Engineer: The surface this antibody Fv covers is a helix and neighboring loops on an acylphosphatase from Orbaceae, with a mix of aromatic, polar and positively charged side chains.

The target sequence is: MPTIQHSNTHSCIVMHIVGRVQGVGFRFFTYQKAKSLNLSGYVKNLDNGDVEIVACGKINQVEALIEWIKQGGPASANITHYSVKQIQLHEHYTSFNVKY

The starting design is: VH: DVQLQESGPSLVKPSQTLSLTCSVTGDSVTRNLWSWIRKFPGNRLEYMGFVFYNEPPLYNPSLKSRISITRDTSKNQYYLDLNSVTTEDTATYYCANLDEFYWGQGTLVTVSA VL: DIVLTQSPATLSVTPGNSVSLSCRASQSVEDFLHWYQQKSHESPRLLIKYASTLQSGIPSRFSGSGSGTDFTLSINSVETEDFGMYFCQQSRSDVFTFGGGTKLEIK

Predicted structure:
Amino acid sequence: MPTIQHSNTHSCIVMHIVGRVQGVGFRFFTYQKAKSLNLSGYVKNLDNGDVEIVACGKINQVEALIEWIKQGGPASANITHYSVKQIQLHEHYTSFNVKY
Amino acid sequence: DVQLQESGPSLVKPSQTLSLTCSVTGDSVTRNLWSWIRKFPGNRLEYMGFVFYNEPPLYNPSLKSRISITRDTSKNQYYLDLNSVTTEDTATYYCANLDEFYWGQGTLVTVSA
Amino acid sequence: DIVLTQSPATLSVTPGNSVSLSCRASQSVEDFLHWYQQKSHESPRLLIKYASTLQSGIPSRFSGSGSGTDFTLSINSVETEDFGMYFCQQSRSDVFTFGGGTKLEIK
């Protein structure tokens, strides 16, 4: 199990998802996956057609979400590119939400 | 502490509209996933549909021409309308939040002449 | 729709013995499979969420396993309060479905 330096086993990330990812149920399925992993944060459609995901929780569960995206995410979507960055959480999320 | 409670008629005549209310306390109907489920005689459960955040409702295709699920955010309630009922719609109806796995107690609705 | 097929339809067991209940999906639901118990005149009670996560307050004699299309609910050393109906439910698609149920009864 990996350890993060300033938090025992927790990390926060932001992902930027590119492809056919809006209008295909992406936010709903990401919401369900994040809840299944006990993650907090949000999923949001961006104006340029991309999707932003912020996810915080135990490192292994955050990594499981990244792996799920790497494997294609929702079956209804077609991810052509994604990026992942570690972030410092400026906002405390207690749940995973859809953000508009 | 989330609680859901169904209310509405226990007897509806064929061809009428079945209308039920789910009253929610402890969470907002504007967030999460709020659903209607029914259990037929013989223990078959059928998922009817849901509302999810500000998305359009999603319905079981078998019901799509007859079902409407709506919300009143000022009362923190959501509703089921099922049109043109027949005796085959006799069931126990539940409201449920299937994100957090909270269920109402259920209400039996009998459709008979 | 994703069809969930539960077997057996009825399972007779002597208290103290262990049982396994099967749920098979017509296509992969990943780990988005949940198990409920329902006793007469009660609402469904969540036992296992996301295939294998035991719900808070549920006895540890309940466990879930499987992923994809084949799922099992196990009850180790059945107690008399465990008799009733058991349902699986998937939340992988935006049309959720339930299995037909397994009735667990005293042998």

Analyst: Numbering runs sequentially along each chain, with no antibody scheme. None of these binders has been made or tested; structures and binding effects alike are computed.

Engineer: VH Phe52, in CDR-H2, packs against target Phe28, Tyr31 and Val98. How would Phe52Asn fare against the starting baseline?

Analyst: Likely far worse. The candidate has no reliable pose, so its contacts can't be read. A small polar amide probably cannot replace a ring lying across that hydrophobic patch.

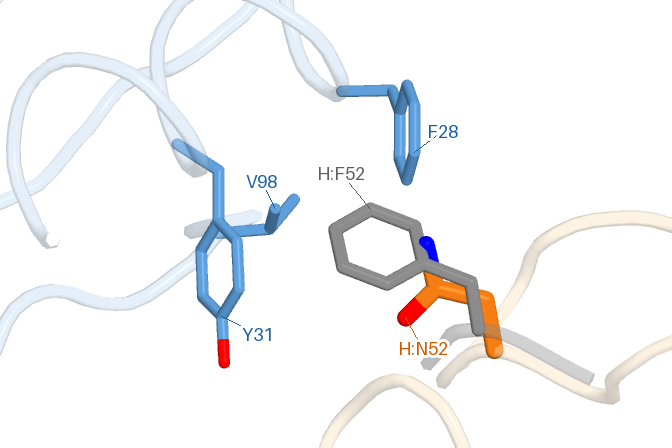
VH Phe52Asn, overlaid on the earlier pose by target Phe28, Tyr31 and Val98, with the old side chain gray, the new one orange and target residues blue. Only one of the repeated predictions is pictured each time, with dashes for its possible hydrogen bonds; the text counts only contacts that most of the models share.

Engineer: VH Asp99, in CDR-H3, rests against target Tyr31 and hydrogen-bonds to it. True or false: Asp99Arg strengthens binding.

Analyst: False; predicted binding gets weaker. Arginine lies against target Phe28 and Tyr31 without the hydrogen bond, and the pose shifts, separating VH Asn32 from Tyr31 and VH Phe50 from Phe28. A long positive side chain may suit this spot poorly, with target Lys35 nearby.

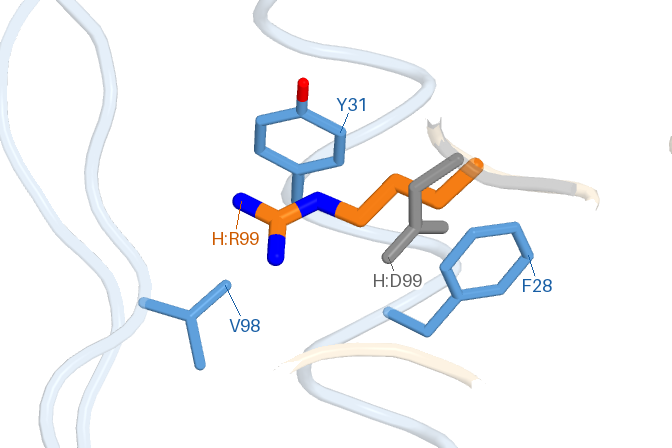
VH Asp99Arg, with the old binder overlaid on the new pose, near target Phe28, Tyr31 and Val98.

Engineer: VH Asn32, in CDR-H1, also hydrogen-bonds to target Tyr31. Any binding benefit from Asn32Val?

Analyst: None; it's a predicted liability. Valine makes no lasting contact, and VH Tyr53 comes off Tyr31, although VL Ser91 gains hydrogen bonding to target Gln32. Taking a polar partner from Tyr31 with nothing in its place may be the cost.

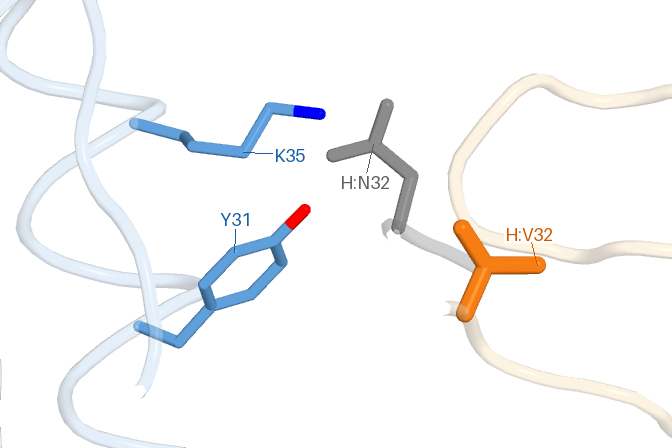
VH Asn32Val, with target Tyr31 and Lys35.

Engineer: Next door, VH Arg31 hydrogen-bonds to target Ser95 and Asn97. Sort Arg31Asn: stronger binder, weaker binder or no change?

Analyst: Essentially no change is predicted, and the baseline stays. The shorter asparagine holds no steady contact, which suggests those bonds contribute little, perhaps because water can replace them.

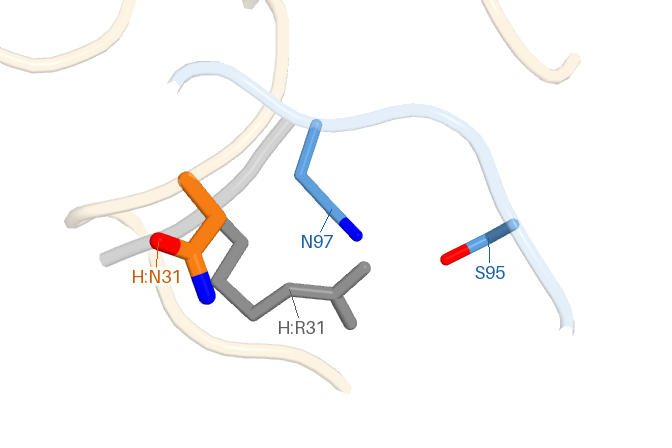
VH Arg31Asn, with target Ser95 and Asn97.

Engineer: VH Phe50 packs on target Phe28, beside VH Phe52, while VL Arg92, in CDR-L3, grazes target Phe29, Pro74 and Ala75. How would VH Phe50Arg, VH Phe52Leu and VL Arg92Leu fare together?

Analyst: Likely far worse than the baseline, with no dependable pose. Removing both rings around Phe28 and introducing a charge there is a plausible cause, but the mutations can't be judged separately.

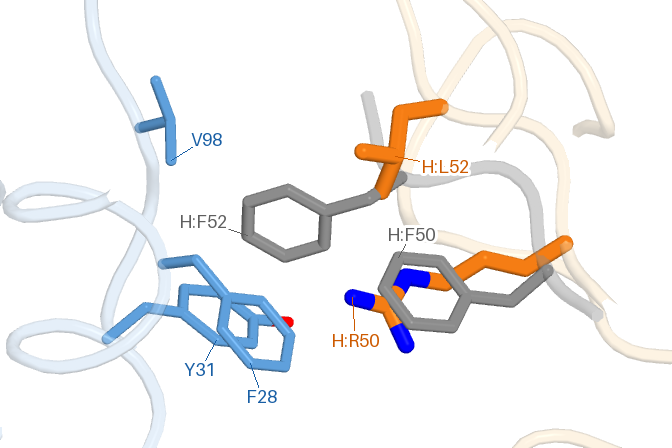
VH Phe52Leu and Phe50Arg, overlaid on the earlier pose, with target Phe28, Tyr31 and Val98.

Engineer: VH Tyr53 lies against target Tyr31, Asn97, Val98 and Tyr100, hydrogen-bonding to Asn97. VL Ser91 brushes target Gln32, and VL Ser93 brushes Phe28 and Phe29. True or false: VH Tyr53Asp with VL Ser91Asn and Ser93Tyr strengthens binding.

Analyst: False; modelled binding weakens. VH Asp53 packs and hydrogen-bonds only with target Tyr100, VL Asn91 hydrogen-bonds to Gln32, and VL Tyr93 reaches Ala75. The pose shifts, and VH Phe50 leaves Phe28. The new contacts may not repay the loss of the tyrosine's broad face.

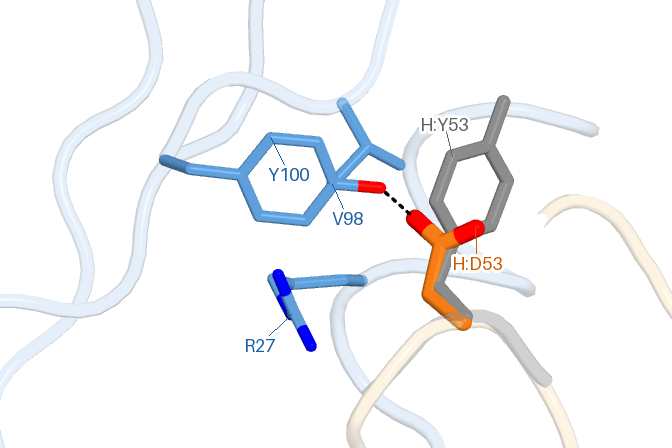
VH Tyr53Asp, with the old binder overlaid on the new pose, near target Arg27, Val98 and Tyr100.

Engineer: In CDR-L1, VL Glu30 hydrogen-bonds to target Trp68, and VL Phe32 packs on Gln32 and Lys33. Any benefit from VL Glu30Gln and Phe32Trp, combined with VH Tyr53Lys?

Analyst: None; the set is predicted to be a large liability. VL Trp32 adds packing on Trp68, but VL Gln30 only skims Trp68 and Gln71. VH Lys53 keeps target Tyr31 and Val98 while losing Asn97 and Tyr100. The missing ring could matter, as could extra positive charge facing an already basic surface.

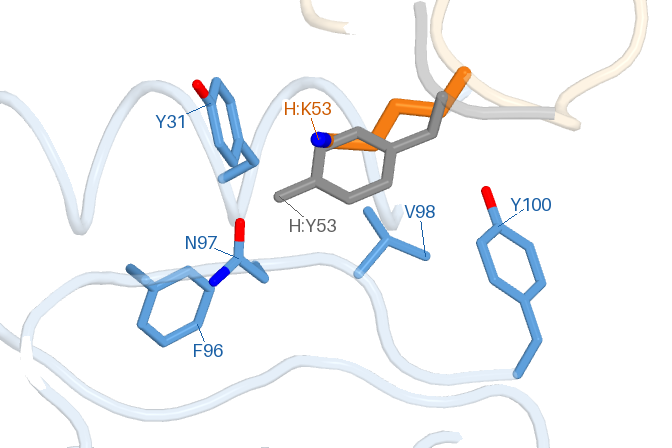
VH Tyr53Lys, with target Tyr31, Phe96, Asn97, Val98 and Tyr100.

Engineer: VL Thr53, in CDR-L2, has no steady contact with the target. Which bin does Thr53Gln fall into: stronger, weaker or no change?

Analyst: Stronger, by prediction, and it becomes the baseline. Glutamine hydrogen-bonds to the backbone of target Ser36, at the end of the helix, probably because it has the reach threonine lacks. VH Arg31 loses its bond to Asn97, again suggesting that bond is dispensable.

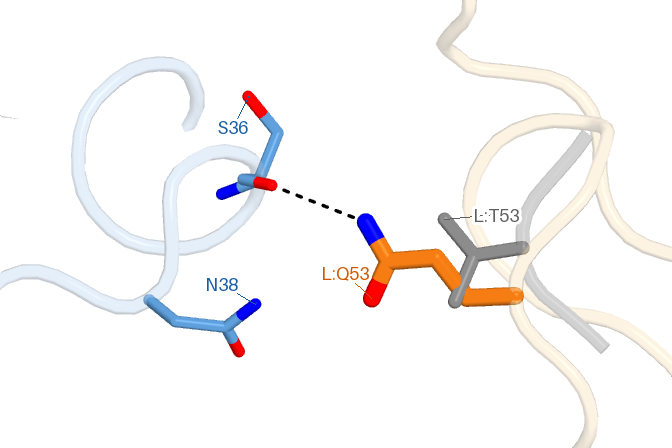
VL Thr53Gln, with target Ser36 and Asn38.

Engineer: In this baseline, VL Arg92 just grazes target Phe29. How would Arg92Tyr fare?

Analyst: Likely on par, so it isn't adopted. Tyrosine grazes Phe29 too, and neither side chain seems engaged enough to matter.

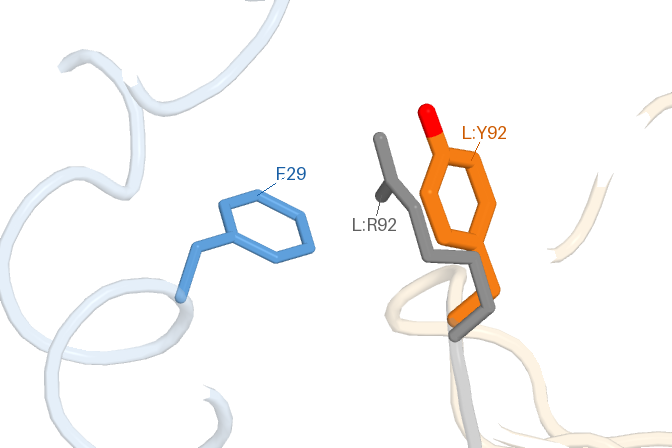
VL Arg92Tyr, with target Phe29.

Engineer: VH Leu98, in CDR-H3, makes no lasting contact, while VL Phe32 now packs on target Gln32, Lys33 and Ser36. True or false: VH Leu98Phe, VL Phe32Ile and VL Arg92Tyr together strengthen binding.

Analyst: True, predicted binding improves, and all three enter the baseline. VH Phe98 packs on target Phe28, Tyr31 and Gln32. VL Ile32 retains only Gln32, and VL Tyr92 lightly touches Phe29 and Gln32. VH Phe52 and Asn54 pick up target Arg27, while VH Asn32 loses Tyr31, VH Phe50 loses Phe28 and VH Glu55 loses its bond to Tyr100. A new ring against the helix is an appealing explanation, but only Arg92Tyr has been assessed alone, and it was neutral.

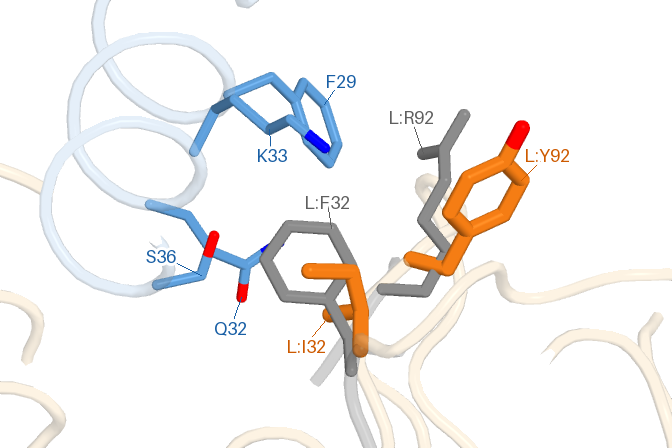
VL Phe32Ile and Arg92Tyr, with target Phe29, Gln32, Lys33 and Ser36.

Engineer: VH Tyr53 now packs on target Tyr31, Val98 and Tyr100. VH Asn54 hydrogen-bonds to Arg27, and both packs on Tyr100 and makes a backbone hydrogen bond with it. VL Asp94 brushes Phe29. Any benefit from VH Tyr53Asp, VH Asn54Asp and VL Asp94Ala?

Analyst: None; binding is expected to suffer. Both new aspartates form salt bridges with Arg27, Asp53 also bonds to Tyr100, and VL Ala94 still brushes Phe29. But neither position 53 nor VH Phe52 now packs on Tyr31 or Val98. The charge pairs apparently don't make up for that.

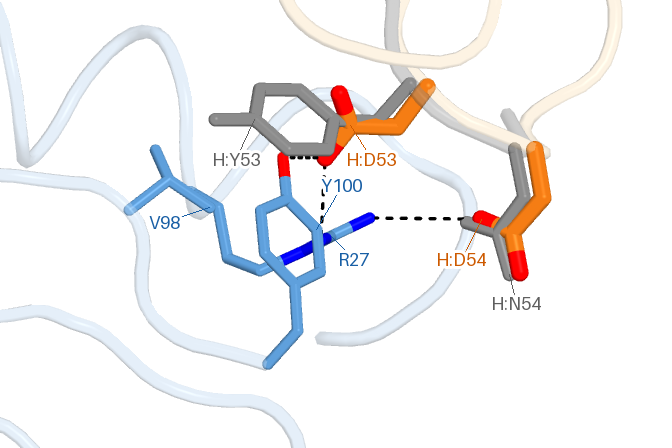
VH Tyr53Asp and Asn54Asp, with the old binder overlaid on the new pose, near target Arg27, Val98 and Tyr100.

Engineer: VH Glu100, in CDR-H3, began with a salt bridge to target Lys35 but has no steady contact in this baseline. Is Glu100Asn stronger, weaker or no change?

Analyst: Weaker, as modelled. Asparagine makes no steady contact either. VH Asn32 regains target Tyr31, but VH Phe98 leaves it, and VH Asp99 loses the salt bridge it now has with Lys35. The glutamate may act indirectly, through its charge or by shaping the loop.

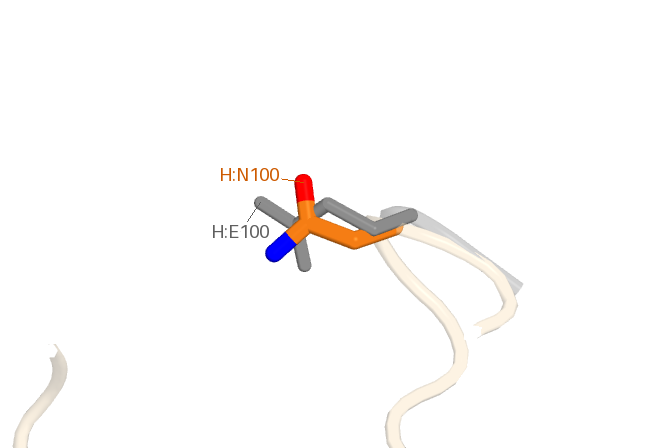
VH Glu100Asn, with no target residue near enough to draw.

Engineer: VL Ser91 now hydrogen-bonds to target Gln32 through both backbone and side chain. How would Ser91Thr fare?

Analyst: Likely worse than the baseline. Threonine keeps that bonding, so the local contacts don't explain it. VH Phe98 comes off target Tyr31, so perhaps the added methyl disturbs nearby packing.

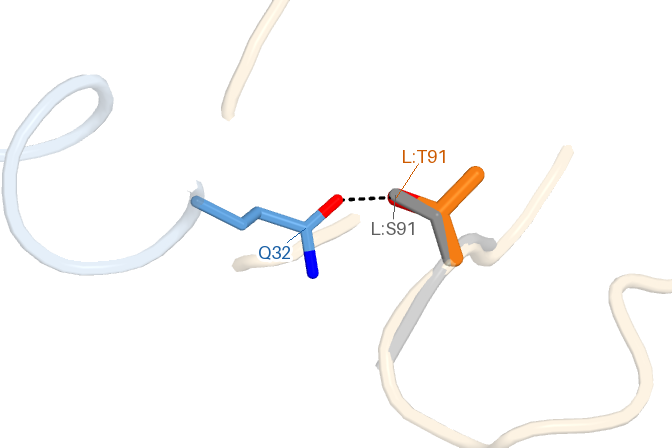
VL Ser91Thr, with target Gln32.

Engineer: VH Thr30 just touches target Tyr100, which VH Tyr53 and Asn54 also contact. True or false: Thr30Ser with Tyr53Asp and Asn54Asp, all in VH, strengthens binding.

Analyst: False; computed binding drops. Ser30 makes no lasting contact, and the aspartates again pair with target Arg27, while position 53 gives up Tyr31 and Val98 and VH Phe52 leaves Tyr31. Since the aspartate pair does worse with either companion mutation, it is the likely cause.

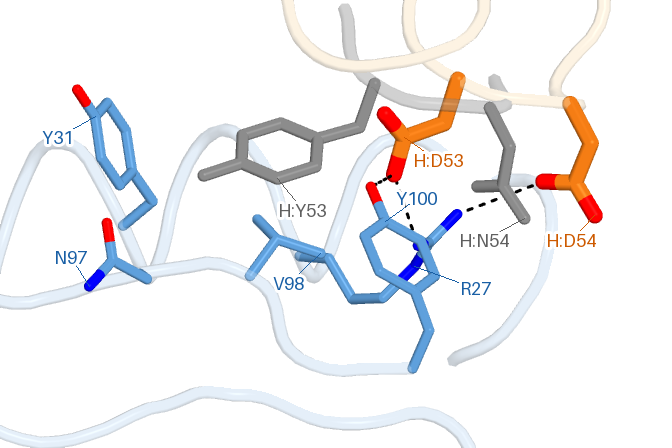
VH Tyr53Asp and Asn54Asp, with target Arg27, Tyr31, Asn97, Val98 and Tyr100.

Engineer: VH Leu33 packs on target Phe28, and VH Glu55 lies along Arg27 in a salt bridge. Any benefit from changing these and Tyr53 together, as Leu33Asn, Tyr53Ser and Glu55Asp?

Analyst: None; a large loss is predicted. Asn33 hardly reaches Phe28, Ser53 holds only target Tyr100, and Asp55 keeps the salt bridge without the packing. VH Asn54 also lets go of Tyr100. Despite gains elsewhere, including VH Phe50 returning to Phe28, shrinking all three side chains probably removes too much nonpolar contact.

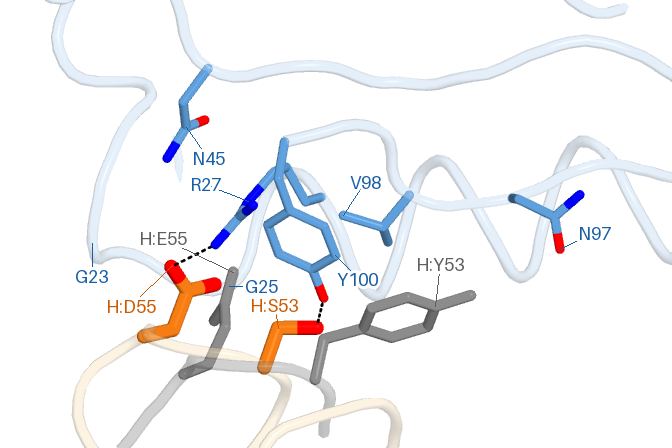
VH Tyr53Ser and Glu55Asp, with target Gly23, Gly25, Arg27, Asn45, Asn97, Val98 and Tyr100.

Engineer: Which design comes out best overall?

Analyst: The one carrying VH Leu98Phe and VL Phe32Ile, Thr53Gln and Arg92Tyr. It is predicted to bind far better than the start, with a confidently modelled interface.

Its sequence is: VH: DVQLQESGPSLVKPSQTLSLTCSVTGDSVTRNLWSWIRKFPGNRLEYMGFVFYNEPPLYNPSLKSRISITRDTSKNQYYLDLNSVTTEDTATYYCANFDEFYWGQGTLVTVSA VL: DIVLTQSPATLSVTPGNSVSLSCRASQSVEDILHWYQQKSHESPRLLIKYASQLQSGIPSRFSGSGSGTDFTLSINSVETEDFGMYFCQQSYSDVFTFGGGTKLEIK

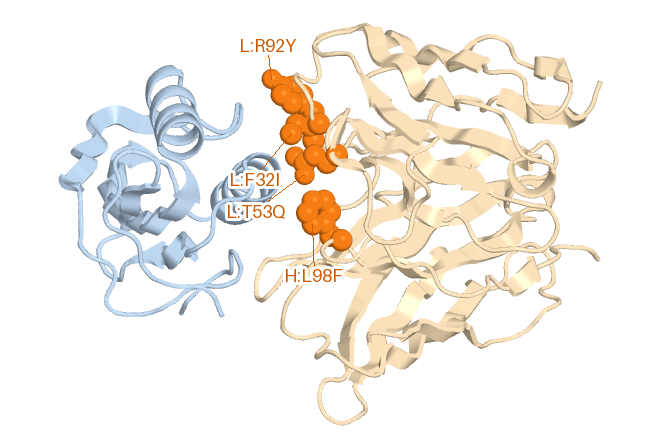
The final complex, with the target pale blue, the binder pale orange and side chains that differ from the start as orange spheres.

Engineer: So what does this target want from a binder?

Analyst: The predictions favor aromatic and hydrophobic cover over target Phe28, Tyr31, Val98 and Tyr100, supplied by VH Phe52, Tyr53, Phe98 and Leu33 and by VL Phe96. The evidence is most direct for Phe52, since the others change only in combination or not at all.

Around that core, they favor acids facing basic residues: VH Glu55 at target Arg27, VH Asp99 at Lys35 and VL Glu30 at Lys33, with VH Glu100 kept alongside. Neutral polar groups complete the fit: VH Asn54 at target Arg27 and Tyr100, a small serine at VL 91 for Gln32, and a glutamine at VL 53 to reach the Ser36 backbone. VH 31 and VL 92 tolerate the single swaps tried.

They disfavor trading CDR-H2 rings for small or charged side chains, even when salt bridges result, as well as arginine at VH 99, valine at VH 32 and threonine at VL 91.